Editing a nanobody against a tetratricopeptide repeat protein

The target is a tetratricopeptide repeat protein from an unclassified Mesorhizobium, possibly just one domain of it: NRGIAWSAKHEYDLAIADDDQAIDLDPENAKAYYNRALAWANKGDNDRAIADYNQAISLDPKYSDSYSGRGLMWARKQELDRAIADYDQAIGLNANHAIAYHNRGLAWFGKGEPDRAIADLDRSIVLDPKDA

The starting binder is a 123-residue nanobody: QVQLVESGGGLVQAGGSLRLSCTASGRTSSIHFMAWFRQAPGKERDRVSAIMLGRNLTWYHDSVKGRFTISRDNAKNTVYLQMNSLKPEDTAVYYCAALTADGSPVGEFKYYWGQGTQVTVSS

A model of the two together, with the target as the first chain:
């Protein structure tokens, strides 16, 4: 277990290094910031992930996955209203964003709004083709 | 990766009770949420009740509120559906479902489904 956890963290560190290089070569590479945010999120550094998602959004404000990812970071920090606002944005940009519906549903559960939560979770089931 | 086994279905007269159980096995640590669905002949599968395991927050479809209770065995990956005051319209195959997620921003959530247990309510 410890070796598996070490291997995963090493993989994320390598990903961050690659993204650092991509940003050095092109500081307006929105995808590189998005990818580095993912790596920070997977390492559990929610604040660095948010900073990189912010930059990705600034450079590409129509990329729905950046909002969905930032929303999850807010949810981990128990900032559920901010999380839902980001999930709303992701869904507004991509009405079929199954992960954003799923995560917004969990956020509504966390706020004690189970009817809204179930509506979102039901939508995520419809959008996941494996559930048909 | 997750296997769900339902039990407790059967034939019961209207007004009677049944208790369904669903036991999860395999990679159960990733389960956040469990639910009961039902599917009557010729109808879509509908959510009946749900429970968020970490907080024991529950949800019930309006048609079963006050009659059905979802609960969890504290020590196990088992949820129950206590069904009281059963009506012929409750007749359906009841499915247990478990929702997993890996916690990653791009990680996939996945629903796992049991094979179902028949509940038949006769007048």

Residues are numbered sequentially along each chain, without an antibody numbering scheme. Every structure and every effect on binding here is computed, and none is measured.

The nanobody lies across the target's helices. Its CDR1 and CDR2 gather around target F109, P114 and I118, while its framework R47 forms a salt bridge with target D122. CDR3 stretches from target L38 and N42 to H102 and I125. Each round edits the template, the best design so far.

What happens with L99K+S104N? In CDR3, L99 rests against target H102 and S104 hydrogen-bonds to target N42. The pair is predicted to destabilize the complex severely, leaving no reliable pose. Burying a charged lysine may be costly, though the asparagine could share the blame.

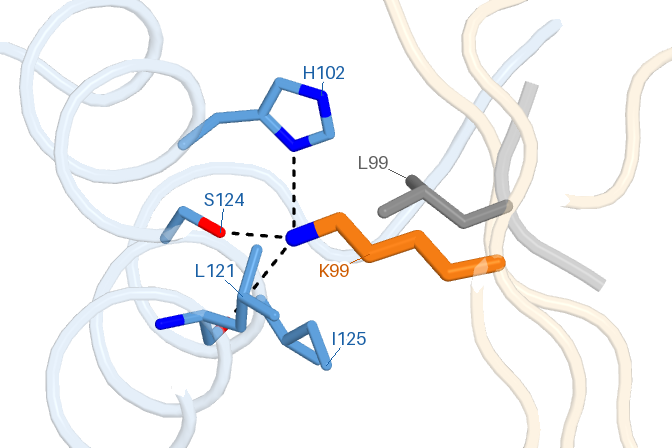
Binder edit L99K near target H102, L121, S124 and I125, with the old side chain gray, the new one orange and target residues blue. Each close-up shows one of several predicted models, with close polar atoms joined by dashes; the description keeps to bonds found in a majority of the models.

How about P105I+Y111F? Binder P105 nestles among target L38, A41 and L72, and binder Y111 lies on target I125. Computed binding goes down sharply, and the nanobody cannot be placed with confidence. Isoleucine may crowd the proline's site, but the lost tyrosine hydroxyl could also matter.

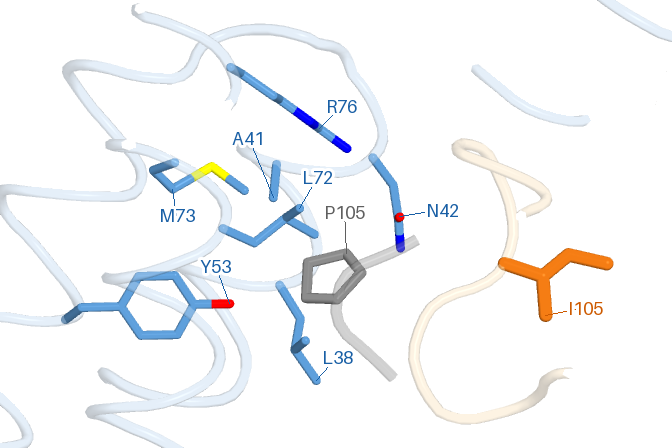
Binder edit P105I, laid onto the template's pose, near target L38, A41, N42, L72 and R76.

Does S104A alone, removing the hydroxyl that bonds to target N42, make a difference? Computed binding holds about steady. Alanine only grazes N42, but the backbone of binder V106 now bonds to it, so the loop seems able to compensate by shifting.

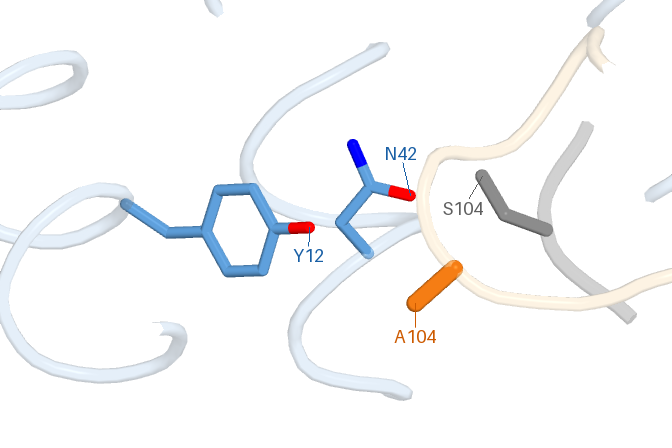
Binder edit S104A near target Y12 and N42, with the old binder laid onto the new pose.

What follows from M52V+W59A in CDR2? M52 touches target F109, while W59 covers target P114, D115 and I118 and hydrogen-bonds to D115. These edits are predicted to diminish binding greatly, and no dependable pose emerges. Alanine cannot replace a broad indole ring and its hydrogen bond, a plausible cause, although M52V is not tested separately.

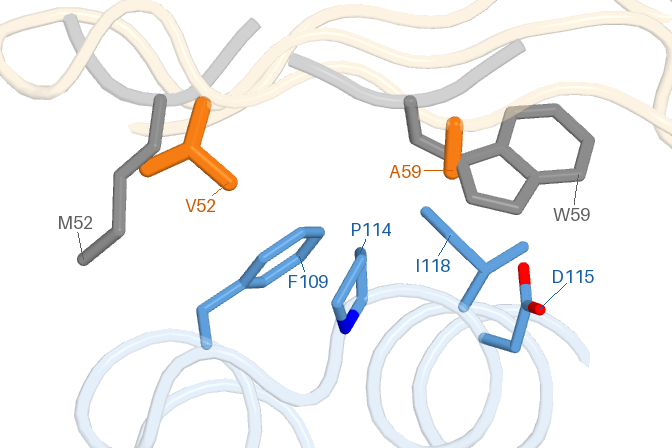
Binder edits W59A and M52V near target F109, P114, D115 and I118.

Where does P105F+F109L lead? Binder P105 sits by target L38, A41 and L72, and binder F109 contacts target A98, I99, H102, S124 and D128. Computed binding goes down, with the pose uncertain. A bulky ring at 105 may fit poorly, but the two effects cannot be separated.

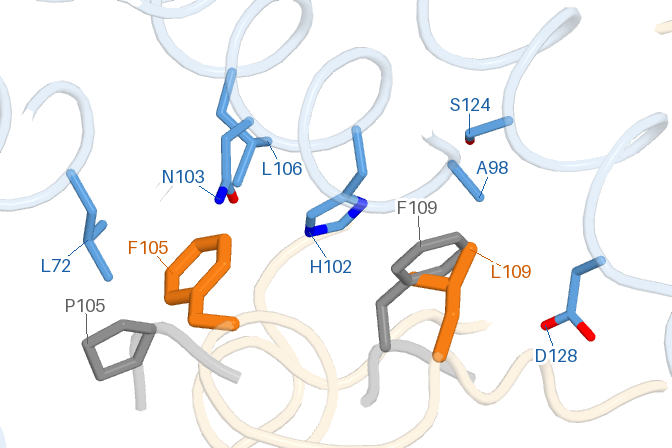
Binder edits P105F and F109L, laid onto the template's pose, near target L72, A98, H102, S124 and D128.

And if that same proline, beside target L38, A41 and L72, receives P105S alone? The complex is predicted to be about as stable as before. Serine merely brushes target N42, and binder S104 loses its bond there. Proline thus seems dispensable, and size may have been the trouble with its other replacements.

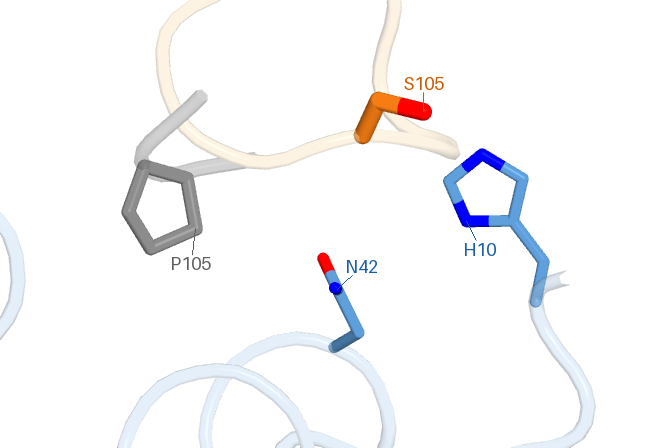
Binder edit P105S near target H10 and N42, with the old binder laid onto the new pose.

What of D102L+K110Q, at two CDR3 residues with no steady hold on the target? The pair is predicted to boost binding and becomes the template. Leucine still has no lasting contact, and glutamine only skims target K130. The contacts do not explain the gain, though removing a positive charge near that lysine might help.

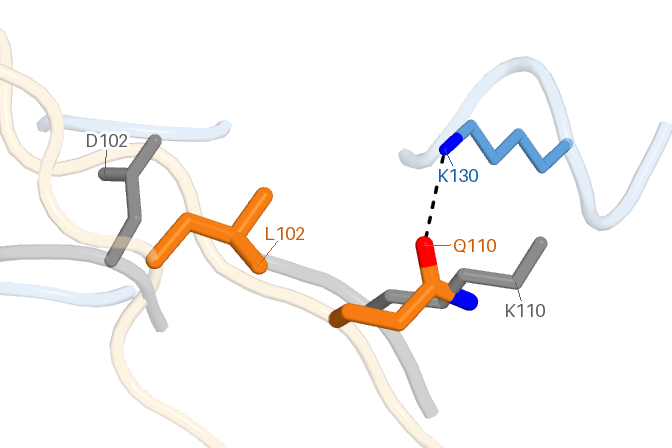
Binder edits K110Q and D102L, with target K130.

How does L57A+Y111A fare? Binder L57 leans on target F109, and binder Y111 on target I125. A large drop in computed binding follows, with no trustworthy pose. Two methyl groups probably leave too much hydrophobic surface uncovered, though either edit could dominate.

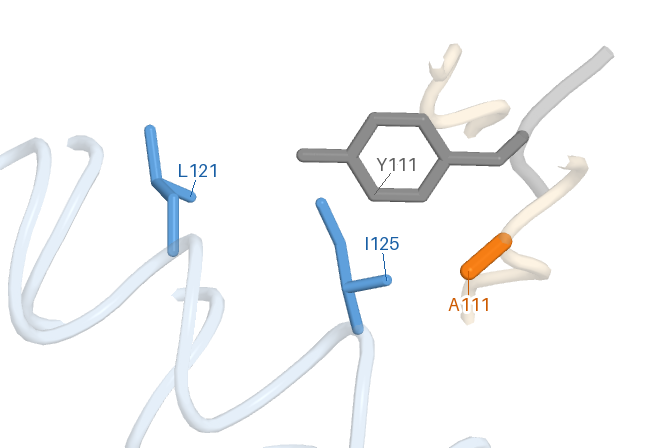
Binder edit Y111A near target L121 and I125.

What does F33V+L57V do? Both binder residues touch target F109, and F33, in CDR1, also reaches target L121. The edits are predicted to stabilize the complex, and both enter the template. Each valine keeps contact with target F109, V57 adds target G112 and P114, and binder L102 now meets target I99. Compact hydrophobic side chains may let the surfaces settle closer, but neither edit can claim the gain alone.

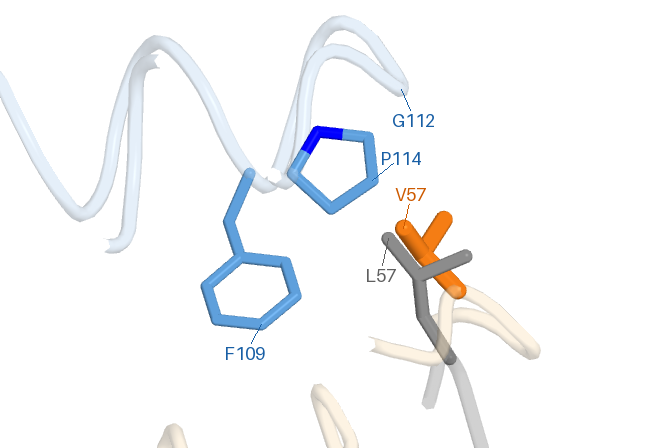
Binder edit L57V near target F109, G112 and P114.

What comes of L99A+Y111F? In this template, binder L99 contacts target L121, while binder Y111 lies on target I125 and hydrogen-bonds to target S124. Computed binding goes down. Phenylalanine keeps the I125 contact but cannot make the bond, and alanine hardly reaches target H102. Lost bulk, the lost hydroxyl or both may be responsible.

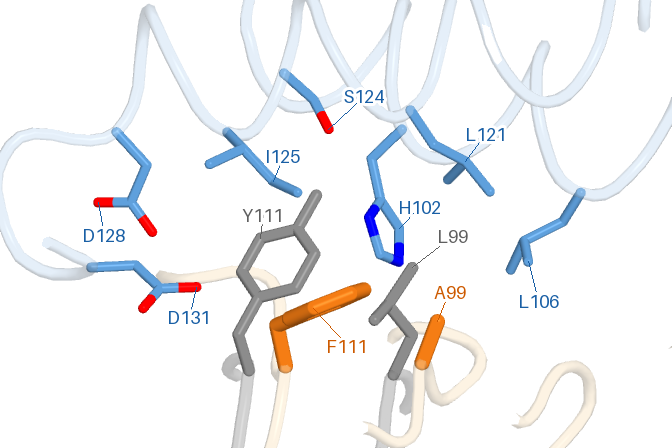
Binder edits Y111F and L99A near target H102, L106, L121, S124 and I125.

What is the effect of E108S, where the binder's glutamate forms a salt bridge with target K130? Predicted binding is essentially unchanged. Serine finds no steady partner, and the bond from binder Y111 to target S124 also disappears. Neither interaction seems essential, perhaps because water competes for such polar groups.

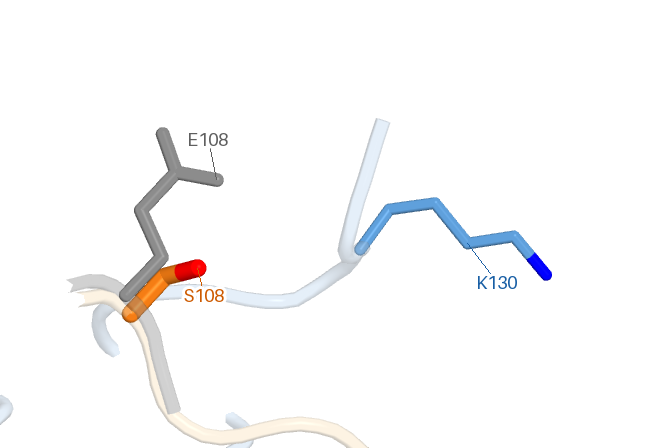
Binder edit E108S beside target K130.

What about V57W, where the binder's valine meets target F109, G112 and P114? This edit is predicted to diminish binding. Tryptophan keeps the first two contacts but loses P114, and binder M52 and L102 lose contacts too. The large ring probably prevents the close fit that valine allows.

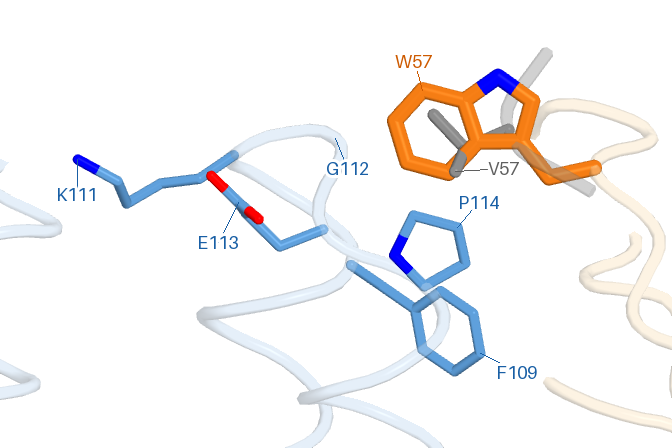
Binder edit V57W near target F109, K111, G112, E113 and P114.

How does the complex respond to W59R+F109H? Binder W59 spans target P114, D115 and I118, and binder F109 sits among target A98, I99, H102, S124 and D128. The pair is predicted to destabilize it greatly, and no convincing pose remains. Arginine could in principle pair with D115, but likely cannot match tryptophan's flat hydrophobic face. The histidine's share is unknown.

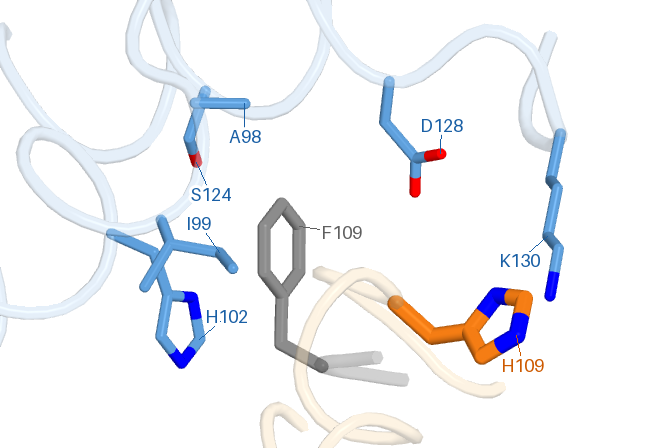
Binder edit F109H, laid onto the template's pose, near target A98, I99, H102, S124 and D128.

Does L99V+G107M shift anything? Binder L99 touches target L121, and binder G107 lies just within reach of target I99. Computed binding stays roughly level. Valine lightly touches target H102 and L106, while methionine gains no firmer contact than glycine. A branched hydrophobic residue may be enough at 99.

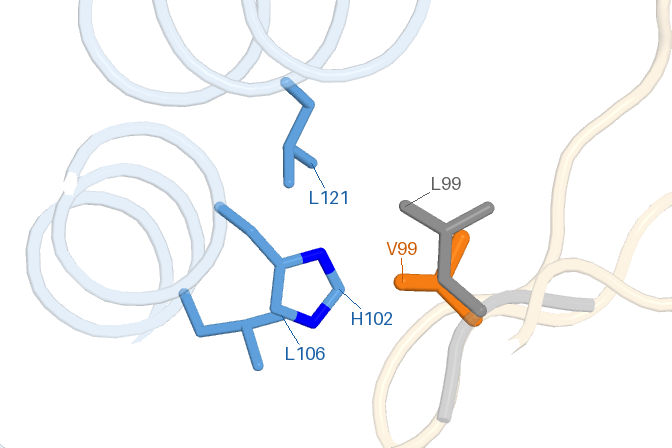
Binder edit L99V near target H102, L106 and L121.

What happens with F109P, replacing the binder ring that contacts target A98, I99, H102, S124 and D128? Computed binding goes up, making this the template. Proline has no steady target contact, but binder H32 and V33 gain target L106, and framework F37 gains target I125. Binder Q110 now lies against target H102, S124 and D128, hydrogen-bonding to S124. Proline's constrained backbone may reshape CDR3 in a way that leucine and histidine would not.

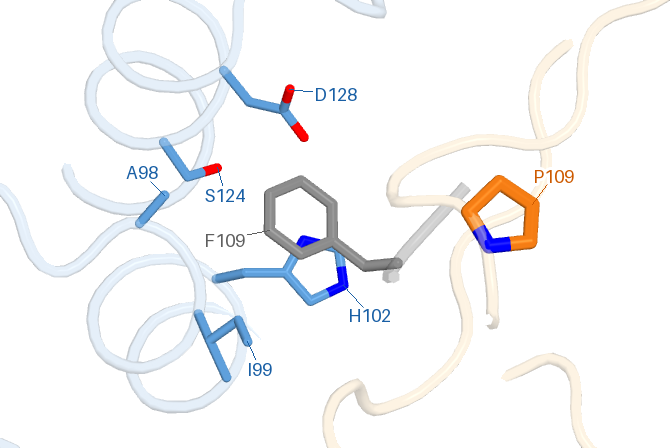
Binder edit F109P near target A98, I99, H102, S124 and D128.

The best design overall carries F33V+L57V+D102L+F109P+K110Q, has a confidently modelled interface and is predicted to bind far better than the start: QVQLVESGGGLVQAGGSLRLSCTASGRTSSIHVMAWFRQAPGKERDRVSAIMLGRNVTWYHDSVKGRFTISRDNAKNTVYLQMNSLKPEDTAVYYCAALTALGSPVGEPQYYWGQGTQVTVSS

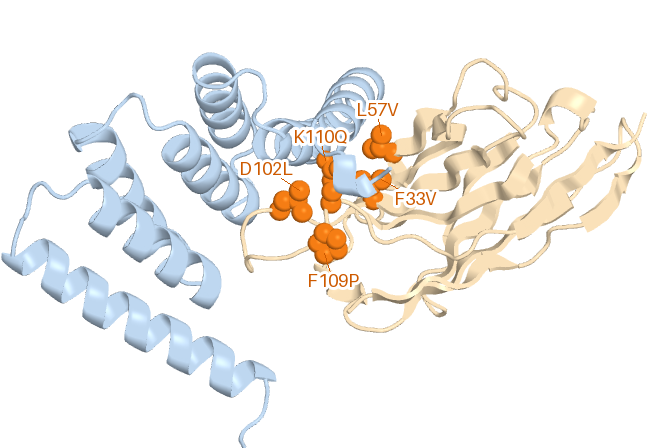
The final complex, with the target pale blue, the binder pale orange and side chains that differ from the start as orange spheres.

So what does this target want? The predictions favor hydrophobic cover over its L106, F109, P114, I118, L121 and I125. On the binder, that means compact valines at 33 and 57, tryptophan at 59, leucine or perhaps valine at 99, and tyrosine at 111, though the evidence for most of these comes from paired edits. Binder R47 retains its salt bridge to target D122. In CDR3, the predictions favor proline at 109, with glutamine at 110 bonding to target S124 and leucine at 102 against target I99 and H102.

Small replacements at binder 104, 105 and 108 appear tolerated. The predictions argue against tryptophan at 57 and, less certainly, against bulk at 105, lysine or alanine at 99, and replacing W59 or Y111.